# Interface review: a minibinder for orotate phosphoribosyltransferase

An asparagine on a strand of the target, a bacterial orotate phosphoribosyltransferase, stood out at this site, ringed by the tail end of a 63-residue minibinder. All structures and binding effects described here were computed, and none was measured.

Target sequence: MTKEEVLDILGRTGAILNGHFLLSSGLHSDKYIQCALTLQYPKYAAWFARAIADKFRTEMITVVLSPALGGIVLGQEVAKAVGARAIFTEREEGKMVLRRGFTLDKNDRVLVVEDVITTGSTVEELINLVKENGARLIGVASIVDRSTEKLSFKDRFEYLVKIPLKNYTEDKCPLCKEGIPLVKLGSRGLK

Starting binder: QSYSFEEFELVKARDAFYNSGDAALKEKLSKLTKKELYKKLKDAKDKSEYLFYNAVLNFYHIQ

Predicted starting complex, target first:
Amino acid sequence: MTKEEVLDILGRTGAILNGHFLLSSGLHSDKYIQCALTLQYPKYAAWFARAIADKFRTEMITVVLSPALGGIVLGQEVAKAVGARAIFTEREEGKMVLRRGFTLDKNDRVLVVEDVITTGSTVEELINLVKENGARLIGVASIVDRSTEKLSFKDRFEYLVKIPLKNYTEDKCPLCKEGIPLVKLGSRGLK
Amino acid sequence: QSYSFEEFELVKARDAFYNSGDAALKEKLSKLTKKELYKKLKDAKDKSEYLFYNAVLNFYHIQ
Repeated sequence: MTKEEVLDILGRTGAILNGHFLLSSGLHSDKYIQCALTLQYPKYAAWFARAIADKFRTEMITVVLSPALGGIVLGQEVAKAVGARAIFTEREEGKMVLRRGFTLDKNDRVLVVEDVITTGSTVEELINLVKENGARLIGVASIVDRSTEKLSFKDRFEYLVKIPLKNYTEDKCPLCKEGIPLVKLGSRGLK
Repeated sequence: QSYSFEEFELVKARDAFYNSGDAALKEKLSKLTKKELYKKLKDAKDKSEYLFYNAVLNFYHIQ
């Protein structure tokens, strides 16, 4: 699966939109990315998962670990493709934890999966959880790498496409300077 | 100036443009660069015109 094929699927399903967007952080960006819009189609989720699985096909992965909620769908499909079980973390008082009776042990070979990686901070939390449970981290995978700087972790990282994050404060936004109208997505203030 | 949309509105507009039967218009718009389409967004007179050119942008220029 080529980078161009991945971008085409993300674009056709509306997971990548070009424009001038207000992010929830208050920053502006020229791209909006929501992989859930692609992953709602099991065919595409399965294709991306197989492409990820192919990168790790000799690694004998026993567990795919993903963060709730955004990573769960992809994590399940990747686990299916590599022949592993799928588990996920949830936030409890600000900390990523395993709940529901999920466990890791010294015999587990773990792939951490997320749909989009930006800073790598969420992935770092999952890597630490894997190591704290005595399991072996095999690597990290995502559909989209949005990172713009060297990632803080040195573990193996595979991705299907790189789309570096471009965001700006309002006063430094080149799209604002060009007079391009800002788009506010969703109805978050309505409850 | 700003506009509010639901995410699905932008996607639906792009799909409606794709499914349109106006081949002459599509050929003409396919020749616009990404920069030219951003200028159309800038010069849009209302929400409807903005949505249309955003759909064109996102049909021809994913990246």

That asparagine was the target's N18. Nearby, the binder's opening strand paired with the target's strand from L182 to G186, while its helices covered adjoining surfaces. Each step made one replacement in the binder and was compared with the reference, the best design up to that point.

## 1. E6→A

E6, on the binder's strand, lay against the target's G186 and hydrogen-bonded to S187. With alanine, predicted binding was about the same, and the reference stood. Alanine only grazed the target around G186, which suggests that the glutamate's bond added little.

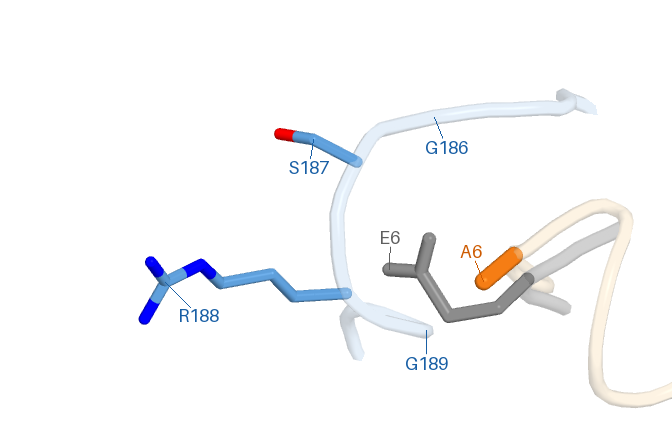
E6→A near the target's G186, S187 and R188, with the old side chain gray, the new one orange and target residues blue. Dashes in these pictures mark polar contacts in a single prediction; the discussion ignores those that don't recur across predictions.

## 2. R14→Y

R14, in the binder's first helix, rested on the target's R12 and hydrogen-bonded to the backbone of G11 and R12. The tyrosine variant was predicted to bind more weakly. Its ring touched both residues without those bonds, and the binder's Y50 lost its bond to the target's P181. A flexible, polar chain may suit this spot better than a ring.

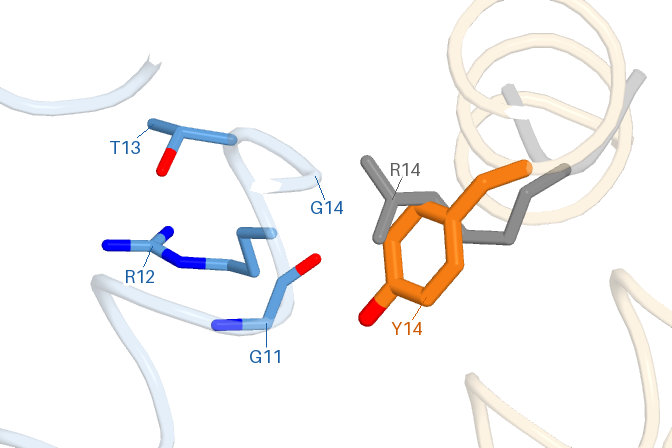
R14→Y beside the target's G11 and R12.

## 3. Y38→K

From the binder's third helix, Y38 contacted the target's G19, L175 and I180 and hydrogen-bonded to the G19 backbone. Lysine was predicted to bind far more weakly. It formed a salt bridge with the target's E178 and still touched I180, but left G19 and L175. The charge pair apparently could not replace a ring bridging these surfaces.

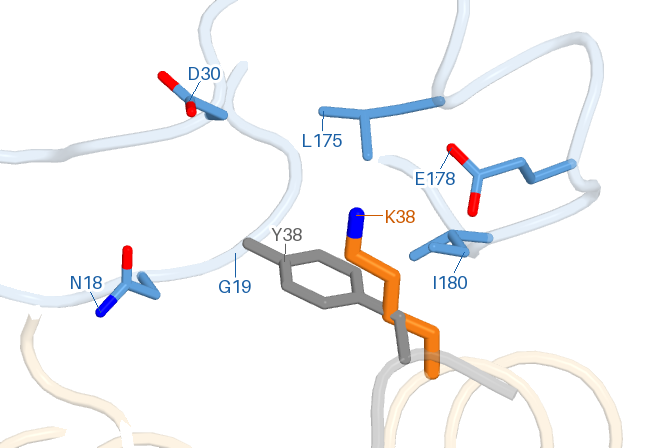
Y38→K among the target's G19, L175, E178 and I180.

## 4. K42→Y

K42, a turn further along, lay on the target's E178 and I180 and hydrogen-bonded to the E178 backbone. Predicted binding became much weaker with tyrosine, and the binder sat differently. The new residue bonded to the backbone of the target's G19 and H20 and touched I180. Its bulk may have been hard to fit in the original arrangement.

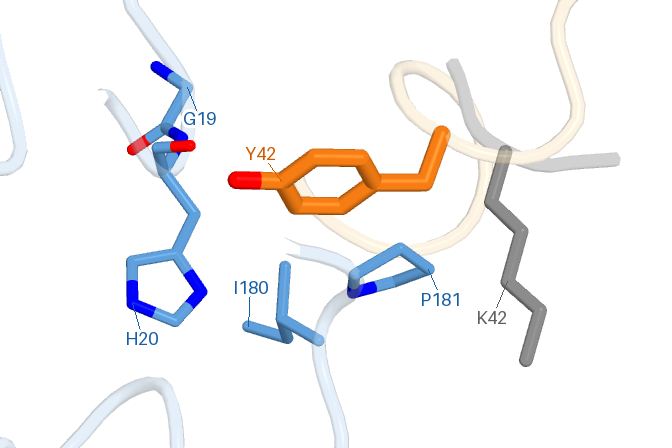
K42→Y near the target's G19, H20 and I180, with the old binder laid onto the new pose.

## 5. Y38→D

Aspartate took the place of the binder's Y38, which spanned the target's G19, L175 and I180. This variant was predicted to bind far more weakly, and no reliable placement emerged. With either charge faring badly here, the likely common cause was loss of the tyrosine's broad surface and backbone bond.

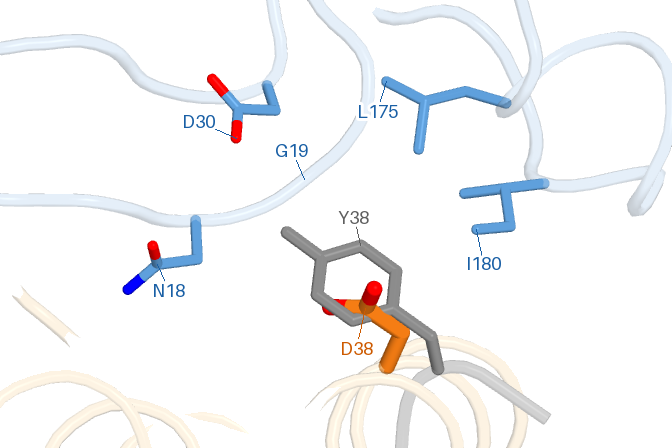
Y38→D with the target's G19, L175 and I180.

## 6. L57→K

L57, in the binder's fourth helix, leaned on the target's N18. Lysine brought much weaker predicted binding and left the binder's position uncertain, so no new contacts could be read. Leucine may have sheltered the hydrogen bonds around N18 or steadied its own helix.

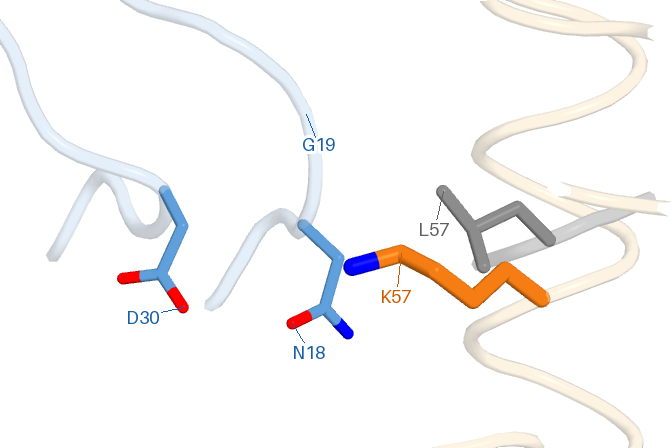
L57→K near the target's N18, G19 and D30, with the variant laid onto the earlier design's pose.

## 7. E7→V

E7, in the binder's first helix, hydrogen-bonded to the target's Y32 and pressed against both Y32 and L185. The valine variant was predicted to bind more tightly and became the reference. Valine kept both contacts without the bond, and the binder's Q63 gained a backbone hydrogen bond to the target's K31. This largely nonpolar patch probably preferred a small hydrophobic group to a partly buried charge.

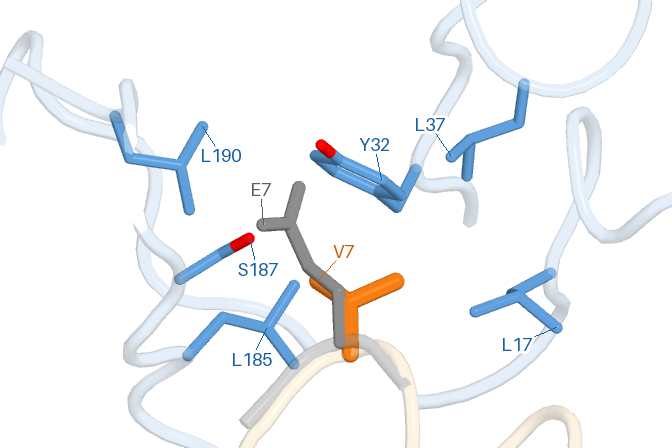
E7→V facing the target's L17, Y32, L37 and L185.

## 8. S4→N

S4, on the binder's strand, only brushed the target's K184. Asparagine left predicted binding essentially unchanged and was not kept. It made equally little contact, as would be expected if this side chain pointed away from the interface.

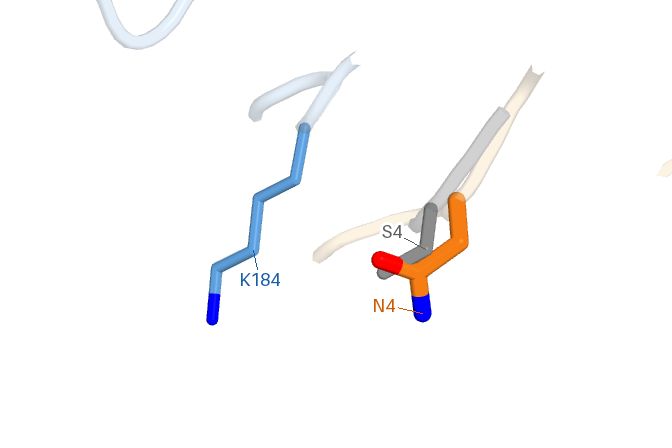
S4→N beside the target's K184.

## 9. V11→Y

V11, in the binder's first helix, sat against the target's G14 and L17. With tyrosine, the design was predicted to bind more weakly. The ring kept those contacts and reached the target's L37, while the binder's E6 came away from the target's G186. The larger group may have nudged the binder out of its close fit.

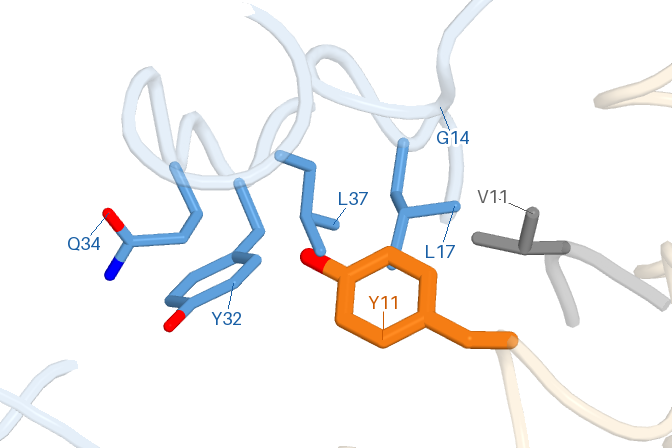
V11→Y near the target's G14, L17 and L37.

## 10. F5→H

The binder's F5 rested on the target's V183 and paired through its backbone with K184 and G186. Histidine was predicted to bind far more weakly. It held no lasting contact, and the binder's Q1, S2 and Y3 also lost contacts with the target's P181 and L182. Histidine has the same backbone groups, so phenylalanine's hydrophobic ring probably helped hold the strand in place.

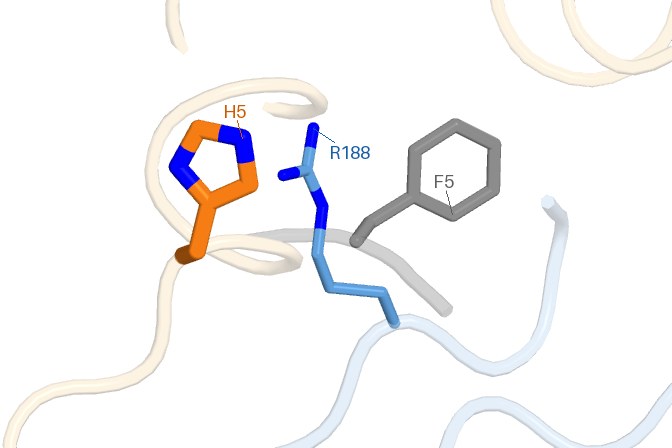
F5→H with the target's R188, showing the old binder laid onto the new pose.

## 11. D15→E

D15, in the binder's first helix, barely reached the target's R12. Glutamate gave tighter predicted binding, and this design, which retained V7, became the reference. E15 had no persistent contact with the target, so the contacts did not explain the gain. Glutamate's greater preference for helices is one possible reason.

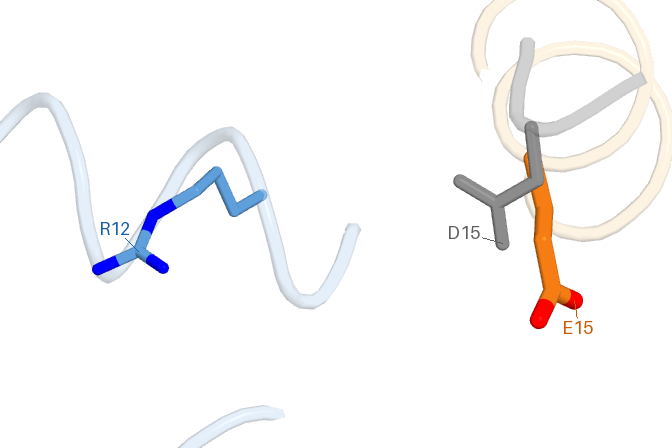
D15→E near the target's R12.

## 12. I62→L

I62, in the binder's terminal loop, touched the target's L7 and G11 and made a backbone hydrogen bond to N18. The leucine variant was predicted to bind more weakly. It kept G11 and N18 and added a backbone bond to the target's K31, but lost L7. Isoleucine's branching may have fitted that helix surface better.

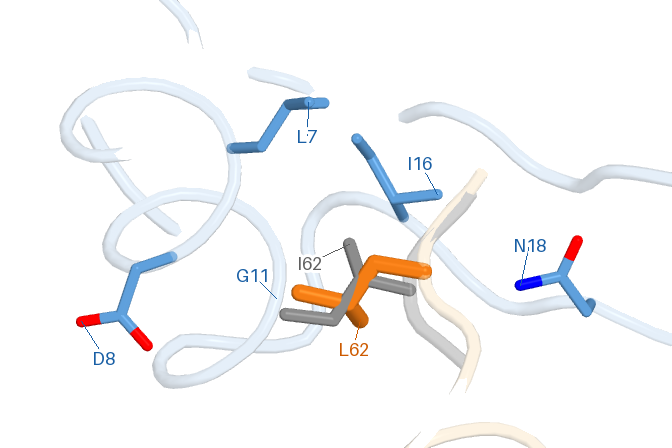
I62→L beside the target's L7, G11 and N18.

## 13. N54→F

N54, in the binder's fourth helix, hydrogen-bonded to the backbone of the target's N18. Phenylalanine was predicted to bind about as tightly, leaving the reference in place. The ring settled on the target's L17 and F21, but the bond disappeared and the binder's L10 lost contact with F21. These gains and losses may have cancelled.

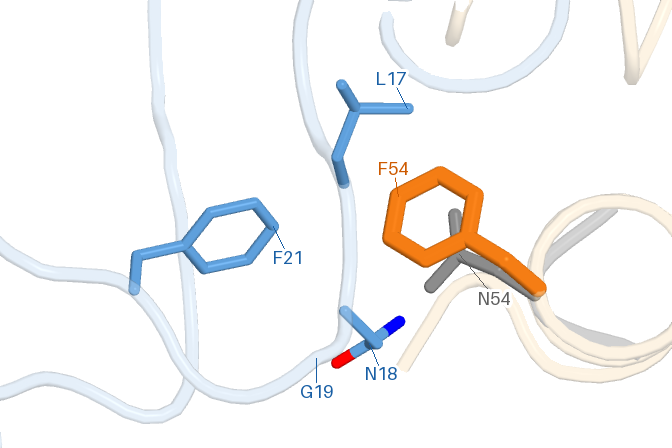
N54→F among the target's L17, N18 and F21.

## 14. V11→A

Alanine replaced the binder's V11, which in this reference lay on the target's G14. Predicted binding was far weaker. Alanine maintained no contact with the target. Together with the tyrosine result, this suggested a need for intermediate size, enough to reach the glycine without crowding.

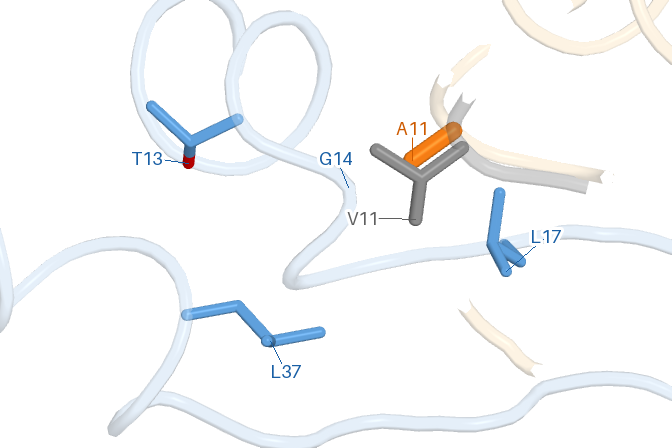
V11→A opposite the target's G14, L17 and L37.

## 15. K42→R

The binder's K42 lay along the target's E178 and hydrogen-bonded to its backbone. Arginine made no clear difference to predicted binding and was not adopted. It shifted onto the target's G179 and I180 and gave up the bond. A long, flexible, positive side chain seemed to matter more than that particular bond.

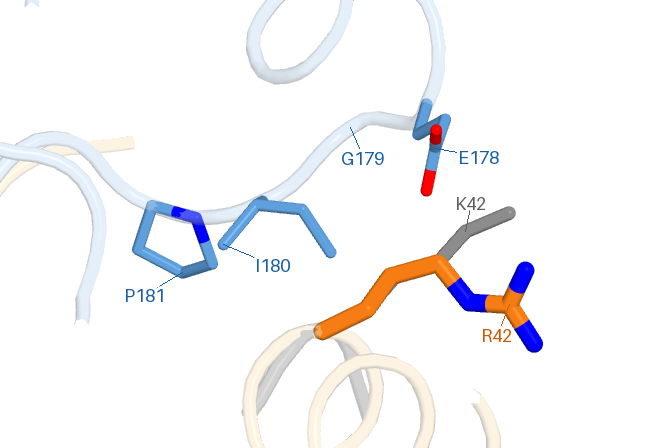
K42→R near the target's E178, G179 and I180.

## 16. R14→W

In this reference, the binder's R14 rested on the target's R12 without its earlier hydrogen bonds. Tryptophan was predicted to bind more weakly. It still touched R12, and the binder's K42 gained contact with the target's G179, so the contacts offered no clear explanation. Both aromatic replacements fared worse than arginine, perhaps because rigid rings fitted poorly here.

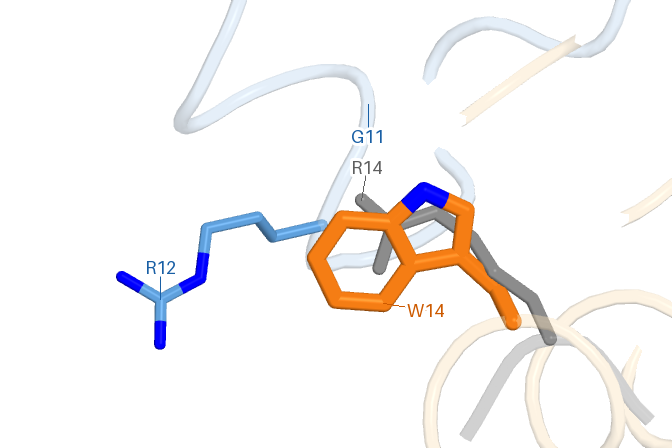
R14→W beside the target's G11 and R12.

## The final design and what the target wants

The best design was the reference from step 11, carrying E7→V and D15→E. It was predicted to bind more tightly than the starting binder, with a confidently modelled interface.

Final binder: QSYSFEVFELVKAREAFYNSGDAALKEKLSKLTKKELYKKLKDAKDKSEYLFYNAVLNFYHIQ

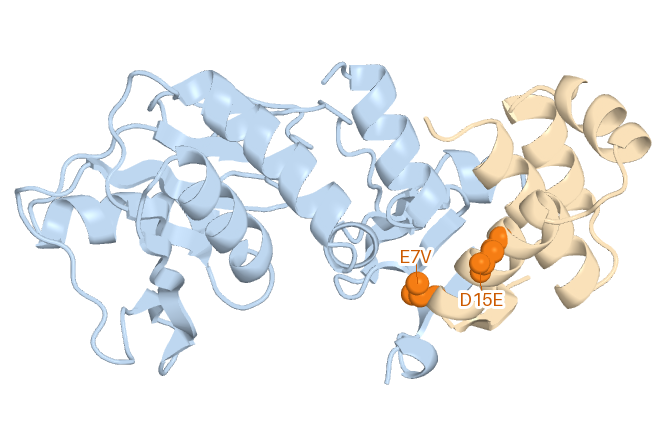
The final complex, with the target pale blue, the binder pale orange and the side chains that differ from the start as orange spheres.

The predictions favored a binder strand paired with the target's L182 to G186, with phenylalanine at binder position 5 over V183. On the binder's first helix, they favored a small hydrophobic residue at 7 against the target's Y32 and L185, valine's size at 11 over G14, and arginine at 14. Glutamate was preferred to aspartate at 15, without a direct contact.

At the target's G19, L175 and I180, the predictions favored tyrosine at binder position 38, with lysine or arginine nearby at 42. Around the target's N18, they favored leucine at binder position 57 and isoleucine at 62. Binder positions 4, 6 and 54 tolerated the replacements tried.

The changes to avoid, on these predictions, were charged residues at binder position 38, lysine at 57, histidine at 5, leucine at 62, alanine at 11, and aromatic rings at 11, 14 or 42.